# Nanobody design against a Diploscapter pachys SEA domain-containing protein

A glutamate on a target loop is the landmark of this site, which also takes in a loop bearing valine and leucine and strands bearing histidines and arginines. The target is a SEA domain-containing protein from Diploscapter pachys, possibly just one domain of it, and the binder is a nanobody. All structures and binding outcomes here are computed, not measured.

Target sequence: MGVPIFAALTLTYIYHATLNLPDLPYSHDLRRAGSEEFRKTARSLSTAIYDLIGDLPGEHRIAVNEFRYHQVLGTLVYLDIYAEKHNHEVHQRLHEAVENGKIGNFTLSNEGFVFRVVRGSFHLILLSKHEVYRDFC

Starting nanobody: QVQLVESGGGLVQSGDSLRLSCTASGRDFSNMVMGWYRQAPGKRRELVADILLSGRGVYADSVKGRFTISRDNTKDTVYLQMNSLKPEDTAVYYCNANDLFYAENYWGKGTQVTVSS

Folding the sequences together gives this model.
């Protein structure tokens, strides 16, 4: 018997990231967080990010918040990485992926990369093993 | 909330130059893709130039080689240098900011550029 300790562990760091995915076609369904296209795309991206940073110490969870369109940049994605412990390698690995021009099966561009670290306590809705949704209420 | 204040518009003759400025306030300018758009009477608003976070400019075909976009992150200001102006450049020019951190888009009130023949 085991009790999941996720609810007893408050993830105390957020890495806010904006990534530019110029080859990902933008659509009305991708804009809508409840759509099948959003969910499939968000899951694929979350898996790719977890493959990049998931071996770092502590718990990590990824929330893809939304996709937006920019006339020049194309598709932008706004996402959070929630972490139990702060690790500078999260930024370093994301930056390297941006410089290499890909993460998983997604093309990345360095023209729309934004990254920031925030500390606090956060309520999360678990969507999958590595994917979460933030409850803002 | 971001406020954008444009300046530099006016009436000029064909072949003249103008420099537009747009100053942003309220949020971190370094996270913004800045741009200039224009709208002539009876036409859709169209991209003139964007300047990306890297400082790289992207231009509409109709202005390449004549217009130059630049930014000064220490003054929170984007510029549009418009050389060899033509009557077809006559339009209201709008400053645009896409804040890539907050996923928000802002527009200035616009400045008129009129190029007489």
């Amino acid at each position: 018997m085991g009790v999941p300790i996720f609810a007893a562990l408050t993830l105390t760091y957020i890495y806010h990231a904006t990534l530019n995915l110029p080859d990902l076609p933008y659509s009305h369904d991708l804009r809508r967080a409840g759509s099948e296209e959003f969910r499939k795309t968000a899951r694929s991206l979350s898996t790719a990010i977890y493959d990049l940073i998931g071996d770092l110490p502590g718990e990590h969870r990824i929330a893809v918040n939304e996709f937006r369109y920019h006339q020049v940049l194309g598709t932008l994605v706004y996402l959070d990485i929630y972490a139990e412990k702060h690790n500078h390698e999260v930024h370093q690995r994301l930056h390297e992926a941006v410089e290499n021009g890909k993460i998983g099966n997604f093309t990345l561009s360095n023209e729309g990369f934004v990254f920031r670290v925030v500390r606090g306590s956060f309520h999360l809705i678990l969507l999958s093993k590595h994917e979460v949704y933030r409850d803002f209420c | 909330q971001v406020q954008l204040v444009e300046s530099g518009g006016g009436l000029v003759q064909s072949g003249d130059s103008l420099r537009l400025s747009c100053t942003a306030s309220g949020r971190d300018f370094s996270n913004m893709v800045m741009g200039w758009y224009r709208q002539a009477p009876g036409k859709r608003r169209e991209l003139v130039a964007d300047i990306l976070l890297s400082g790289r400019g992207v231009y509409a075909d109709s202005v390449k080689g004549r217009f130059t976009i630049s930014r000064d992150n220490t003054k929170d200001t984007v510029y549009l240098q418009m050389n060899s102006l033509k009557p077809e450049d006559t339009a209201v020019y709008y400053c645009n900011a896409n804040d890539l951190f907050y996923a928000e888009n802002y527009w200035g009130k616009g400045t008129q550029v009129t190029v007489s023949s």

Residues are numbered sequentially along each chain, not by an antibody scheme. Every change is made in the nanobody and compared with the parent, the best design up to that point.

Trial 1. Leu100 in CDR3 lies against target Gly112, and its backbone hydrogen-bonds to target Thr18. How does serine in place of Leu100 change predicted binding? Result: It erodes binding severely, and the parent stays. The variant cannot be placed reliably on the target. Serine could still offer the backbone bond, so the loss of leucine's nonpolar bulk is the likely cause.

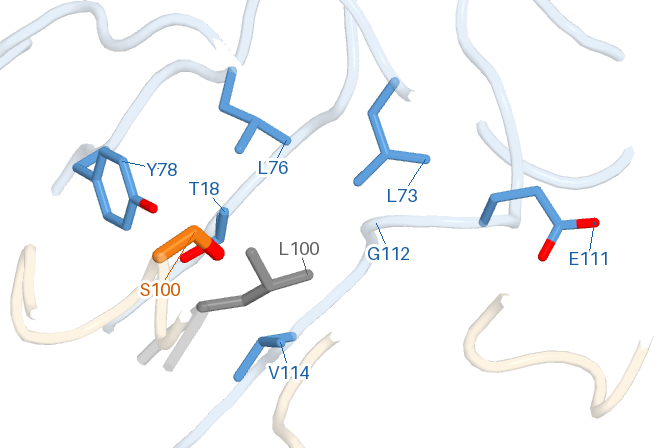
Serine in place of Leu100, overlaid on the parent's pose near target Thr18 and Gly112, with the old side chain gray, the new one orange and target residues blue. Throughout, dashed lines are the polar contacts of just the one model drawn; the text counts only contacts that most of the models share.

Trial 2. Leu52 in CDR2 rests against target Leu73 and Glu111. Is predicted binding impaired by aspartate in place of Leu52? Result: Yes, greatly, and the change is dropped. No dependable binding arrangement emerges. Aspartate probably makes a poor partner for the greasy Leu73, and it would bring negative charge close to Glu111.

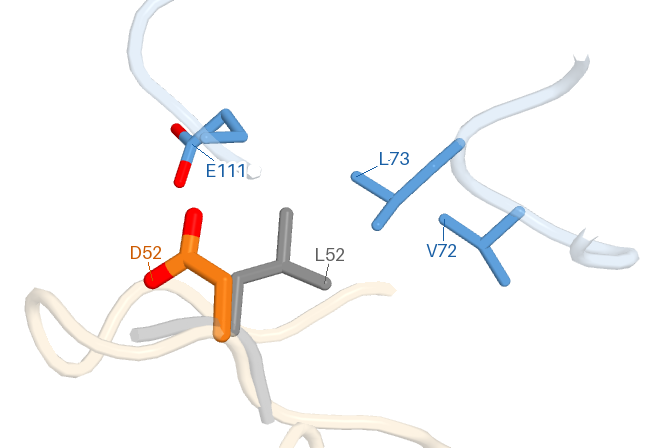
Aspartate in place of Leu52, overlaid on the parent's pose with target Val72, Leu73 and Glu111.

Trial 3. Val33 in CDR1 only grazes target His70 and Leu73. Does predicted binding survive threonine in place of Val33 intact? Result: No, it weakens, so valine stays. The variant's position on the target is uncertain. Threonine has nearly the shape of valine but trades a methyl for a hydroxyl, which suggests that this spot prefers a nonpolar group.

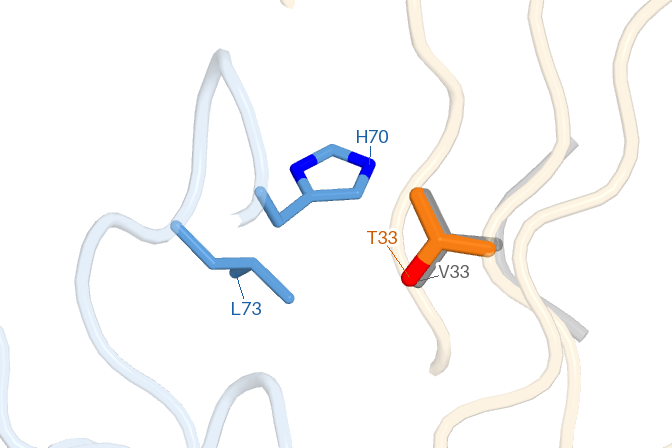
Threonine in place of Val33, overlaid on the parent's pose with target His70 and Leu73.

Trial 4. Leu53 in CDR2 brushes target Glu111, Phe113 and Val114. What does glycine in place of Leu53 do to predicted binding? Result: It erodes binding, and the parent stands. No trustworthy complex is modelled. Such light contacts explain little, though glycine both removes the side chain and may loosen the loop.

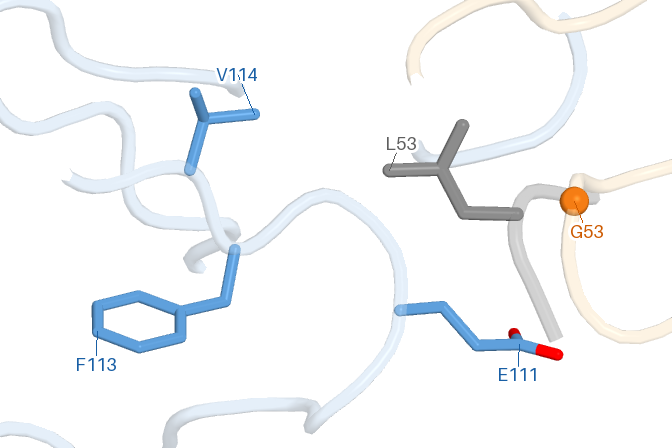
Glycine in place of Leu53, with target Glu111, Phe113 and Val114.

Trial 5. Leu53 is still in light contact with target Glu111, Phe113 and Val114. Is predicted binding impaired by tyrosine in place of Leu53? Result: Yes, badly, so leucine remains. The placement is again unreliable. A rigid ring may not fit here, and together with glycine this points to a preference for a medium-sized side chain.

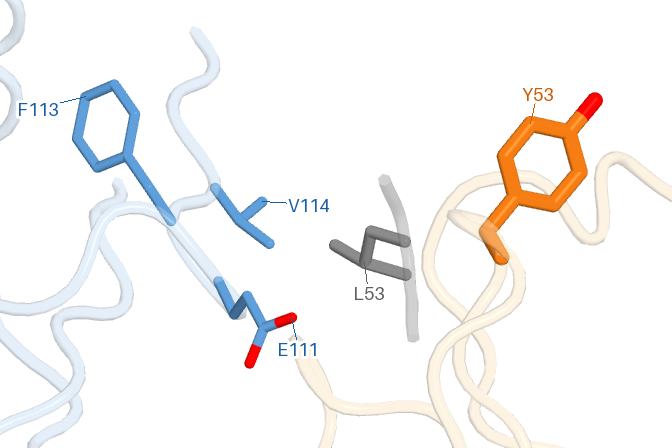
Tyrosine in place of Leu53, with target Glu111, Phe113 and Val114.

Trial 6. Asp99 in CDR3 makes only glancing contact with target Tyr78. Does predicted binding come through tyrosine in place of Asp99 intact? Result: No, it weakens, and the change is discarded. The variant finds no convincing position. The contacts do not explain the loss; aspartate may help shape CDR3.

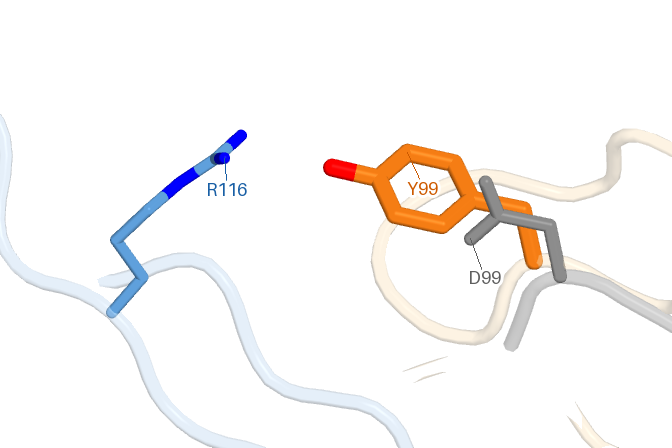
Tyrosine in place of Asp99, with target Arg116.

Trial 7. Asn31 in CDR1 just reaches target Val114. How does alanine in place of Asn31 change predicted binding? Result: It leaves binding about as it is, and the parent is retained. Ala31 has no consistent contact with the target. Asparagine apparently contributes little in this parent, so shortening it costs little.

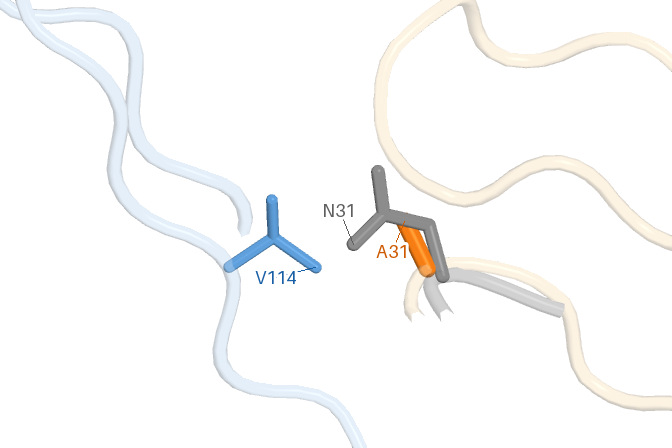
Alanine in place of Asn31, with target Val114.

Trial 8. Leu52 sits against target Leu73 and Glu111. Is predicted binding impaired by lysine in place of Leu52? Result: Yes, impaired, and leucine is kept. The modelled complex is doubtful. Lysine could in principle pair with Glu111, yet charges of both signs lose here, so nonpolar contact with Leu73 probably matters more.

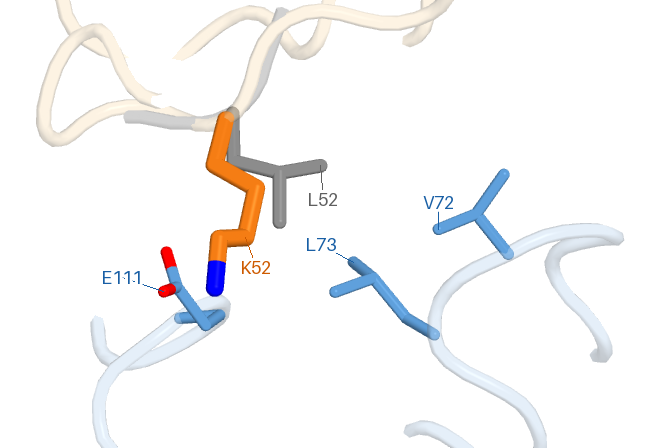
Lysine in place of Leu52, overlaid on the parent's pose with target Val72, Leu73 and Glu111.

Trial 9. Asn105 in CDR3 makes no lasting contact with the target. Does predicted binding survive aspartate in place of Asn105 intact? Result: Yes, and it improves, making this the new parent. Asp105 forms a salt bridge with target Arg68. The two side chains are almost the same size, so the added negative charge likely accounts for the gain.

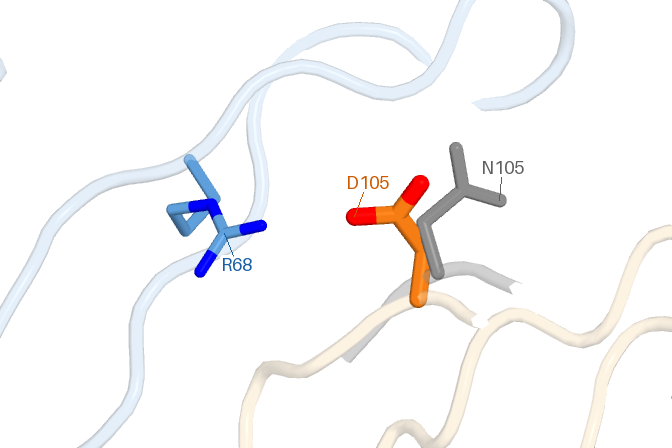
Aspartate in place of Asn105, with target Arg68.

Trial 10. Leu53 skims target Glu111, Phe113 and Val114. What happens to predicted binding with phenylalanine in place of Leu53? Result: It falls sharply, and the parent stays. The variant has no reliable placement. Phenylalanine lacks tyrosine's hydroxyl and also loses heavily, so the bulky ring is the probable obstacle in both.

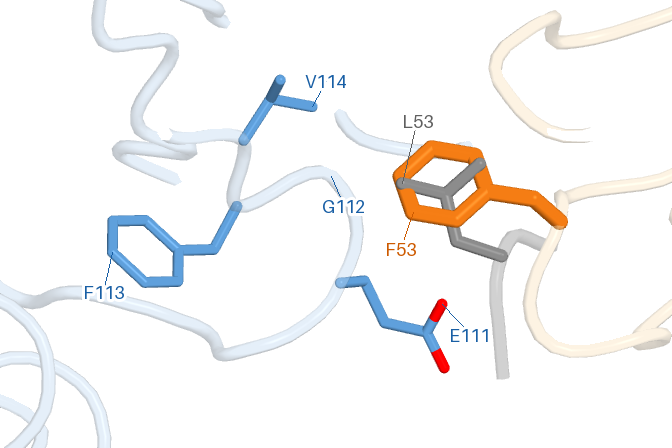
Phenylalanine in place of Leu53, with target Glu111, Gly112, Phe113 and Val114.

Trial 11. Asp105 forms a salt bridge with target Arg68. Is predicted binding impaired by tyrosine in place of Asp105? Result: Yes, it is reduced, so aspartate stays. Tyr105 holds no stable contact with the target. Neither neutral residue, asparagine or tyrosine, engages Arg68, which supports charge as the useful property here.

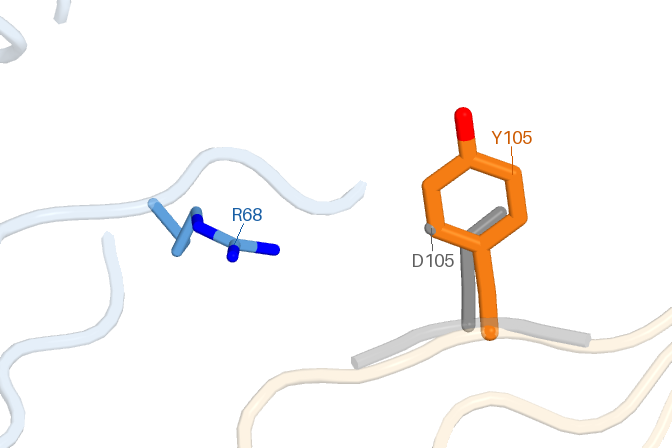
Tyrosine in place of Asp105, with target Arg68.

Trial 12. Asp50 in CDR2 lies against target Val72. Does predicted binding survive valine in place of Asp50 intact? Result: Yes, and it improves, so Val50 is carried forward. It keeps the contact with Val72 and adds target His70, which nanobody Val33 now also presses against. Removing a charge from beside a nonpolar residue probably lowers the cost of shedding water and lets the surfaces close up.

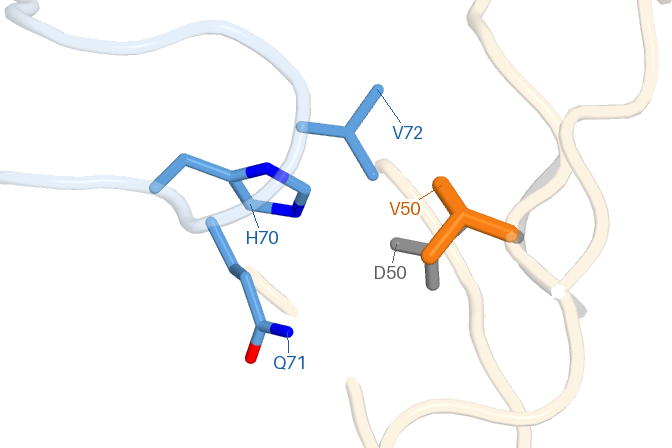
Valine in place of Asp50, with target His70, Gln71 and Val72.

Trial 13. Arg56 in CDR2 makes a salt bridge with target Glu111. How does tyrosine in place of Arg56 change predicted binding? Result: It erodes binding, and arginine remains. Tyr56 makes no persistent contact with the target. The likely cost is the lost charge pair, with nothing to replace it.

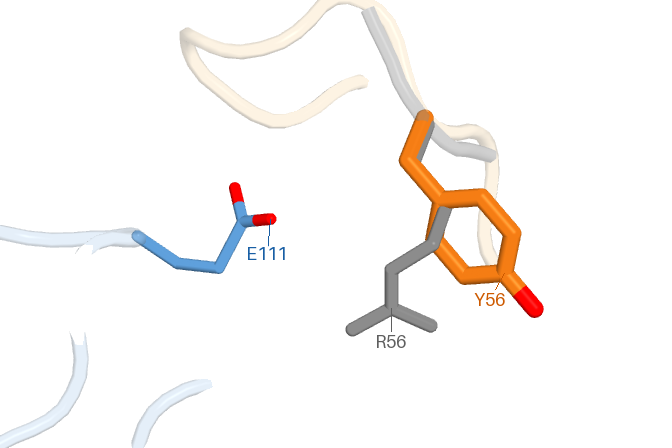
Tyrosine in place of Arg56, with target Glu111.

Trial 14. Ser54 in CDR2 hydrogen-bonds to target Glu111. Is predicted binding impaired by arginine in place of Ser54? Result: Not at all; it is greatly enhanced, and this becomes the parent. Arg54 gives up the hydrogen bond and lies against target Asn110. Nanobody Asn31 gains a hydrogen bond to target Arg116, Phe101 reaches target Val118, and both Leu100 and Phe101 leave target Val114. The gain may come from this wider resettling. Positive charge near Glu111 could also help, although Arg54 shows no salt bridge.

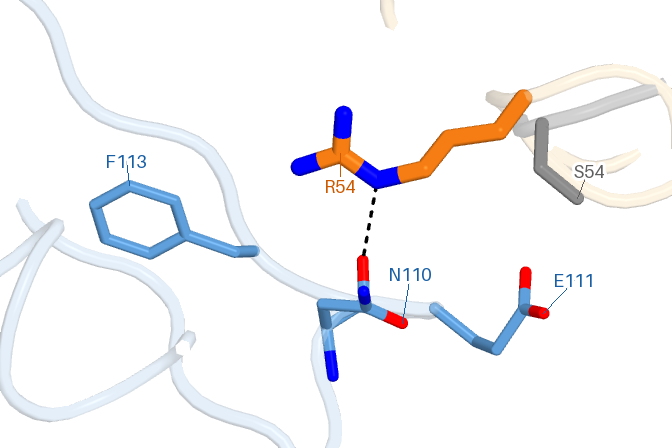
Arginine in place of Ser54, with target Asn110, Glu111 and Phe113.

Trial 15. Arg56 is still paired with target Glu111. Does predicted binding survive asparagine in place of Arg56 intact? Result: No, it weakens, and the change is set aside. Asn56 does hydrogen-bond to Glu111, but a neutral bond seems a poor substitute for the salt bridge. As with tyrosine, the positive charge is missing.

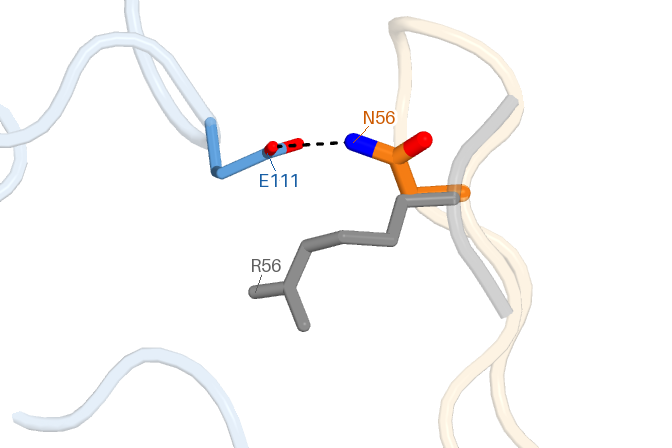
Asparagine in place of Arg56, with target Glu111.

Trial 16. Leu100 now nestles against target Thr18, Leu76 and Gly112, keeping its backbone bond to Thr18. What does tyrosine in place of Leu100 do to predicted binding? Result: It erodes binding severely, so leucine stays. No credible complex is obtained. Since the smaller serine also loses heavily, this spot seems to need a nonpolar side chain of about leucine's size.

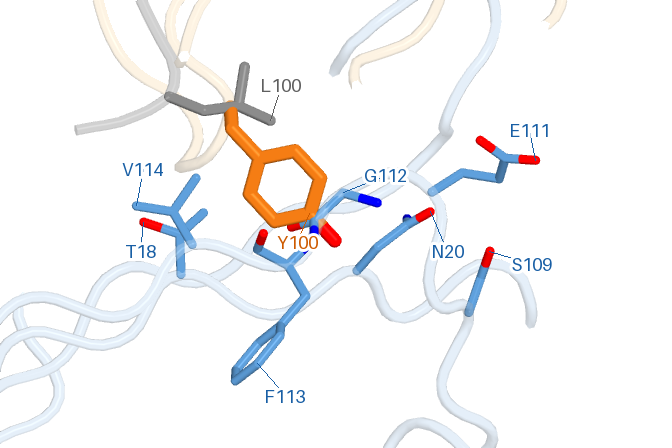
Tyrosine in place of Leu100, overlaid on the parent's pose near target Thr18, Gly112 and Val114.

Trial 17. Ala103 in CDR3 sits against target Arg68 and Tyr78, and its backbone hydrogen-bonds to Arg68. Is predicted binding impaired by leucine in place of Ala103? Result: Yes, heavily, and alanine is retained. Leu103 keeps those contacts and adds target Leu76. Nanobody Phe101 gains a backbone bond to target His16 and shifts from Val118 to Val114, while Asn31 loses its bond to target Arg116. The extra bulk probably pushes CDR3 out of its better arrangement.

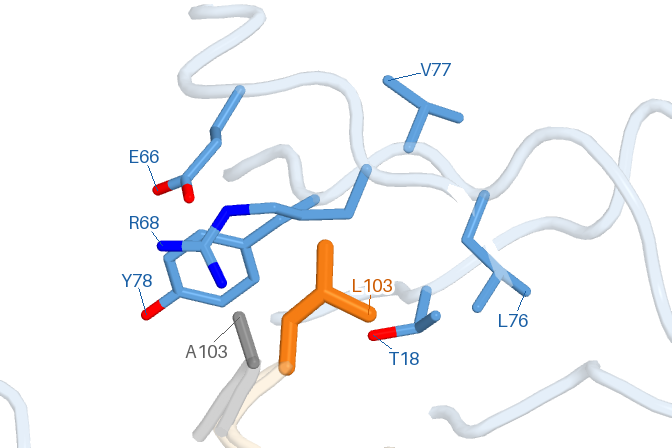
Leucine in place of Ala103, with target Arg68, Leu76 and Tyr78.

Trial 18. Val33 lies at the edge of contact with target His70 and Leu73. Does predicted binding survive leucine in place of Val33 intact? Result: No, it weakens greatly, and the parent stands. Leu33 presses on both residues. Nanobody Asp28 gains a salt bridge with target Arg116 and Leu100 regains target Val114, but the bond from Asn31 to Arg116 is lost. The larger side chain may reposition the nanobody unfavorably; with the threonine result, this suggests a spot suited to something both small and nonpolar.

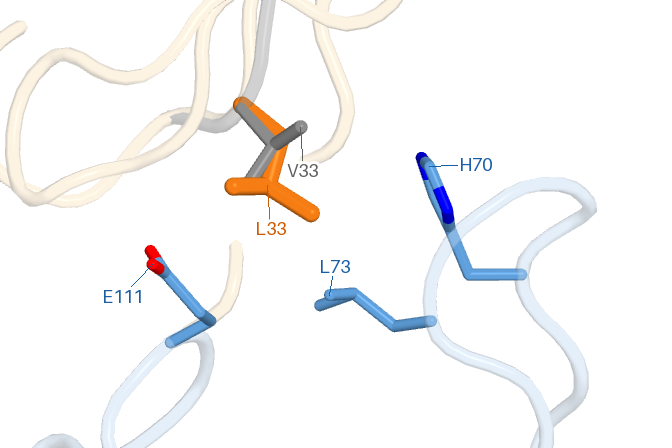
Leucine in place of Val33, with target His70, Leu73 and Glu111.

The best design overall comes from trial 14 and carries valine in place of Asp50, arginine in place of Ser54 and aspartate in place of Asn105. It is predicted to bind far better than the starting nanobody, and its interface is modelled with confidence.

Final nanobody: QVQLVESGGGLVQSGDSLRLSCTASGRDFSNMVMGWYRQAPGKRRELVAVILLRGRGVYADSVKGRFTISRDNTKDTVYLQMNSLKPEDTAVYYCNANDLFYAEDYWGKGTQVTVSS

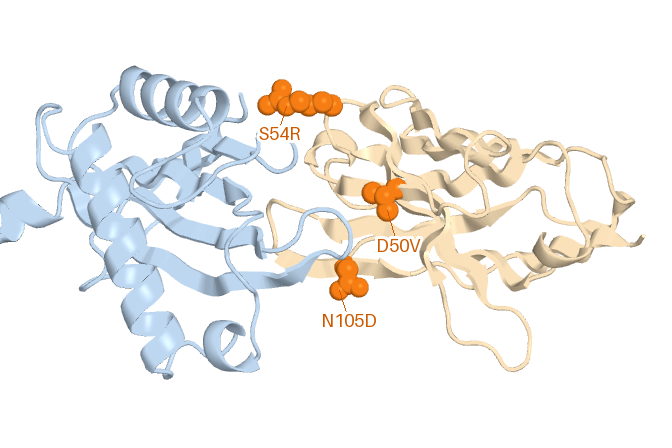
The whole final complex, with the target pale blue, the nanobody pale orange and the side chains that differ from the start as orange spheres.

What does this target want from a binder? Along the target stretch from His70 to Leu73, the predictions favor nonpolar side chains, supplied by nanobody Val33, Val50 and Leu52. Nanobody Leu47, Val58 and Asn98 also contact this stretch, though they are untested. At target Asn110 and Glu111, the predictions favor arginines at nanobody positions 54 and 56, the latter forming the salt bridge, with leucine beside them at 53.

On the target's strands, the favored CDR3 has leucine at 100 and a small alanine at 103, which make backbone bonds to target Thr18 and Arg68. The untested Phe101 covers target His16, Arg116 and Val118, and Asn31 of CDR1 also bonds to Arg116. Aspartate is favored at 105, although its salt bridge to Arg68 is not among the final model's contacts.

In the nanobody, the predictions argue against charge at 52, aspartate at 50, glycine or aromatic rings at 53, neutral replacements at 56, tyrosine at 99 or 105, serine or tyrosine at 100, threonine at 33, and extra bulk at 33 or 103. They favor a close fit over added contact for its own sake.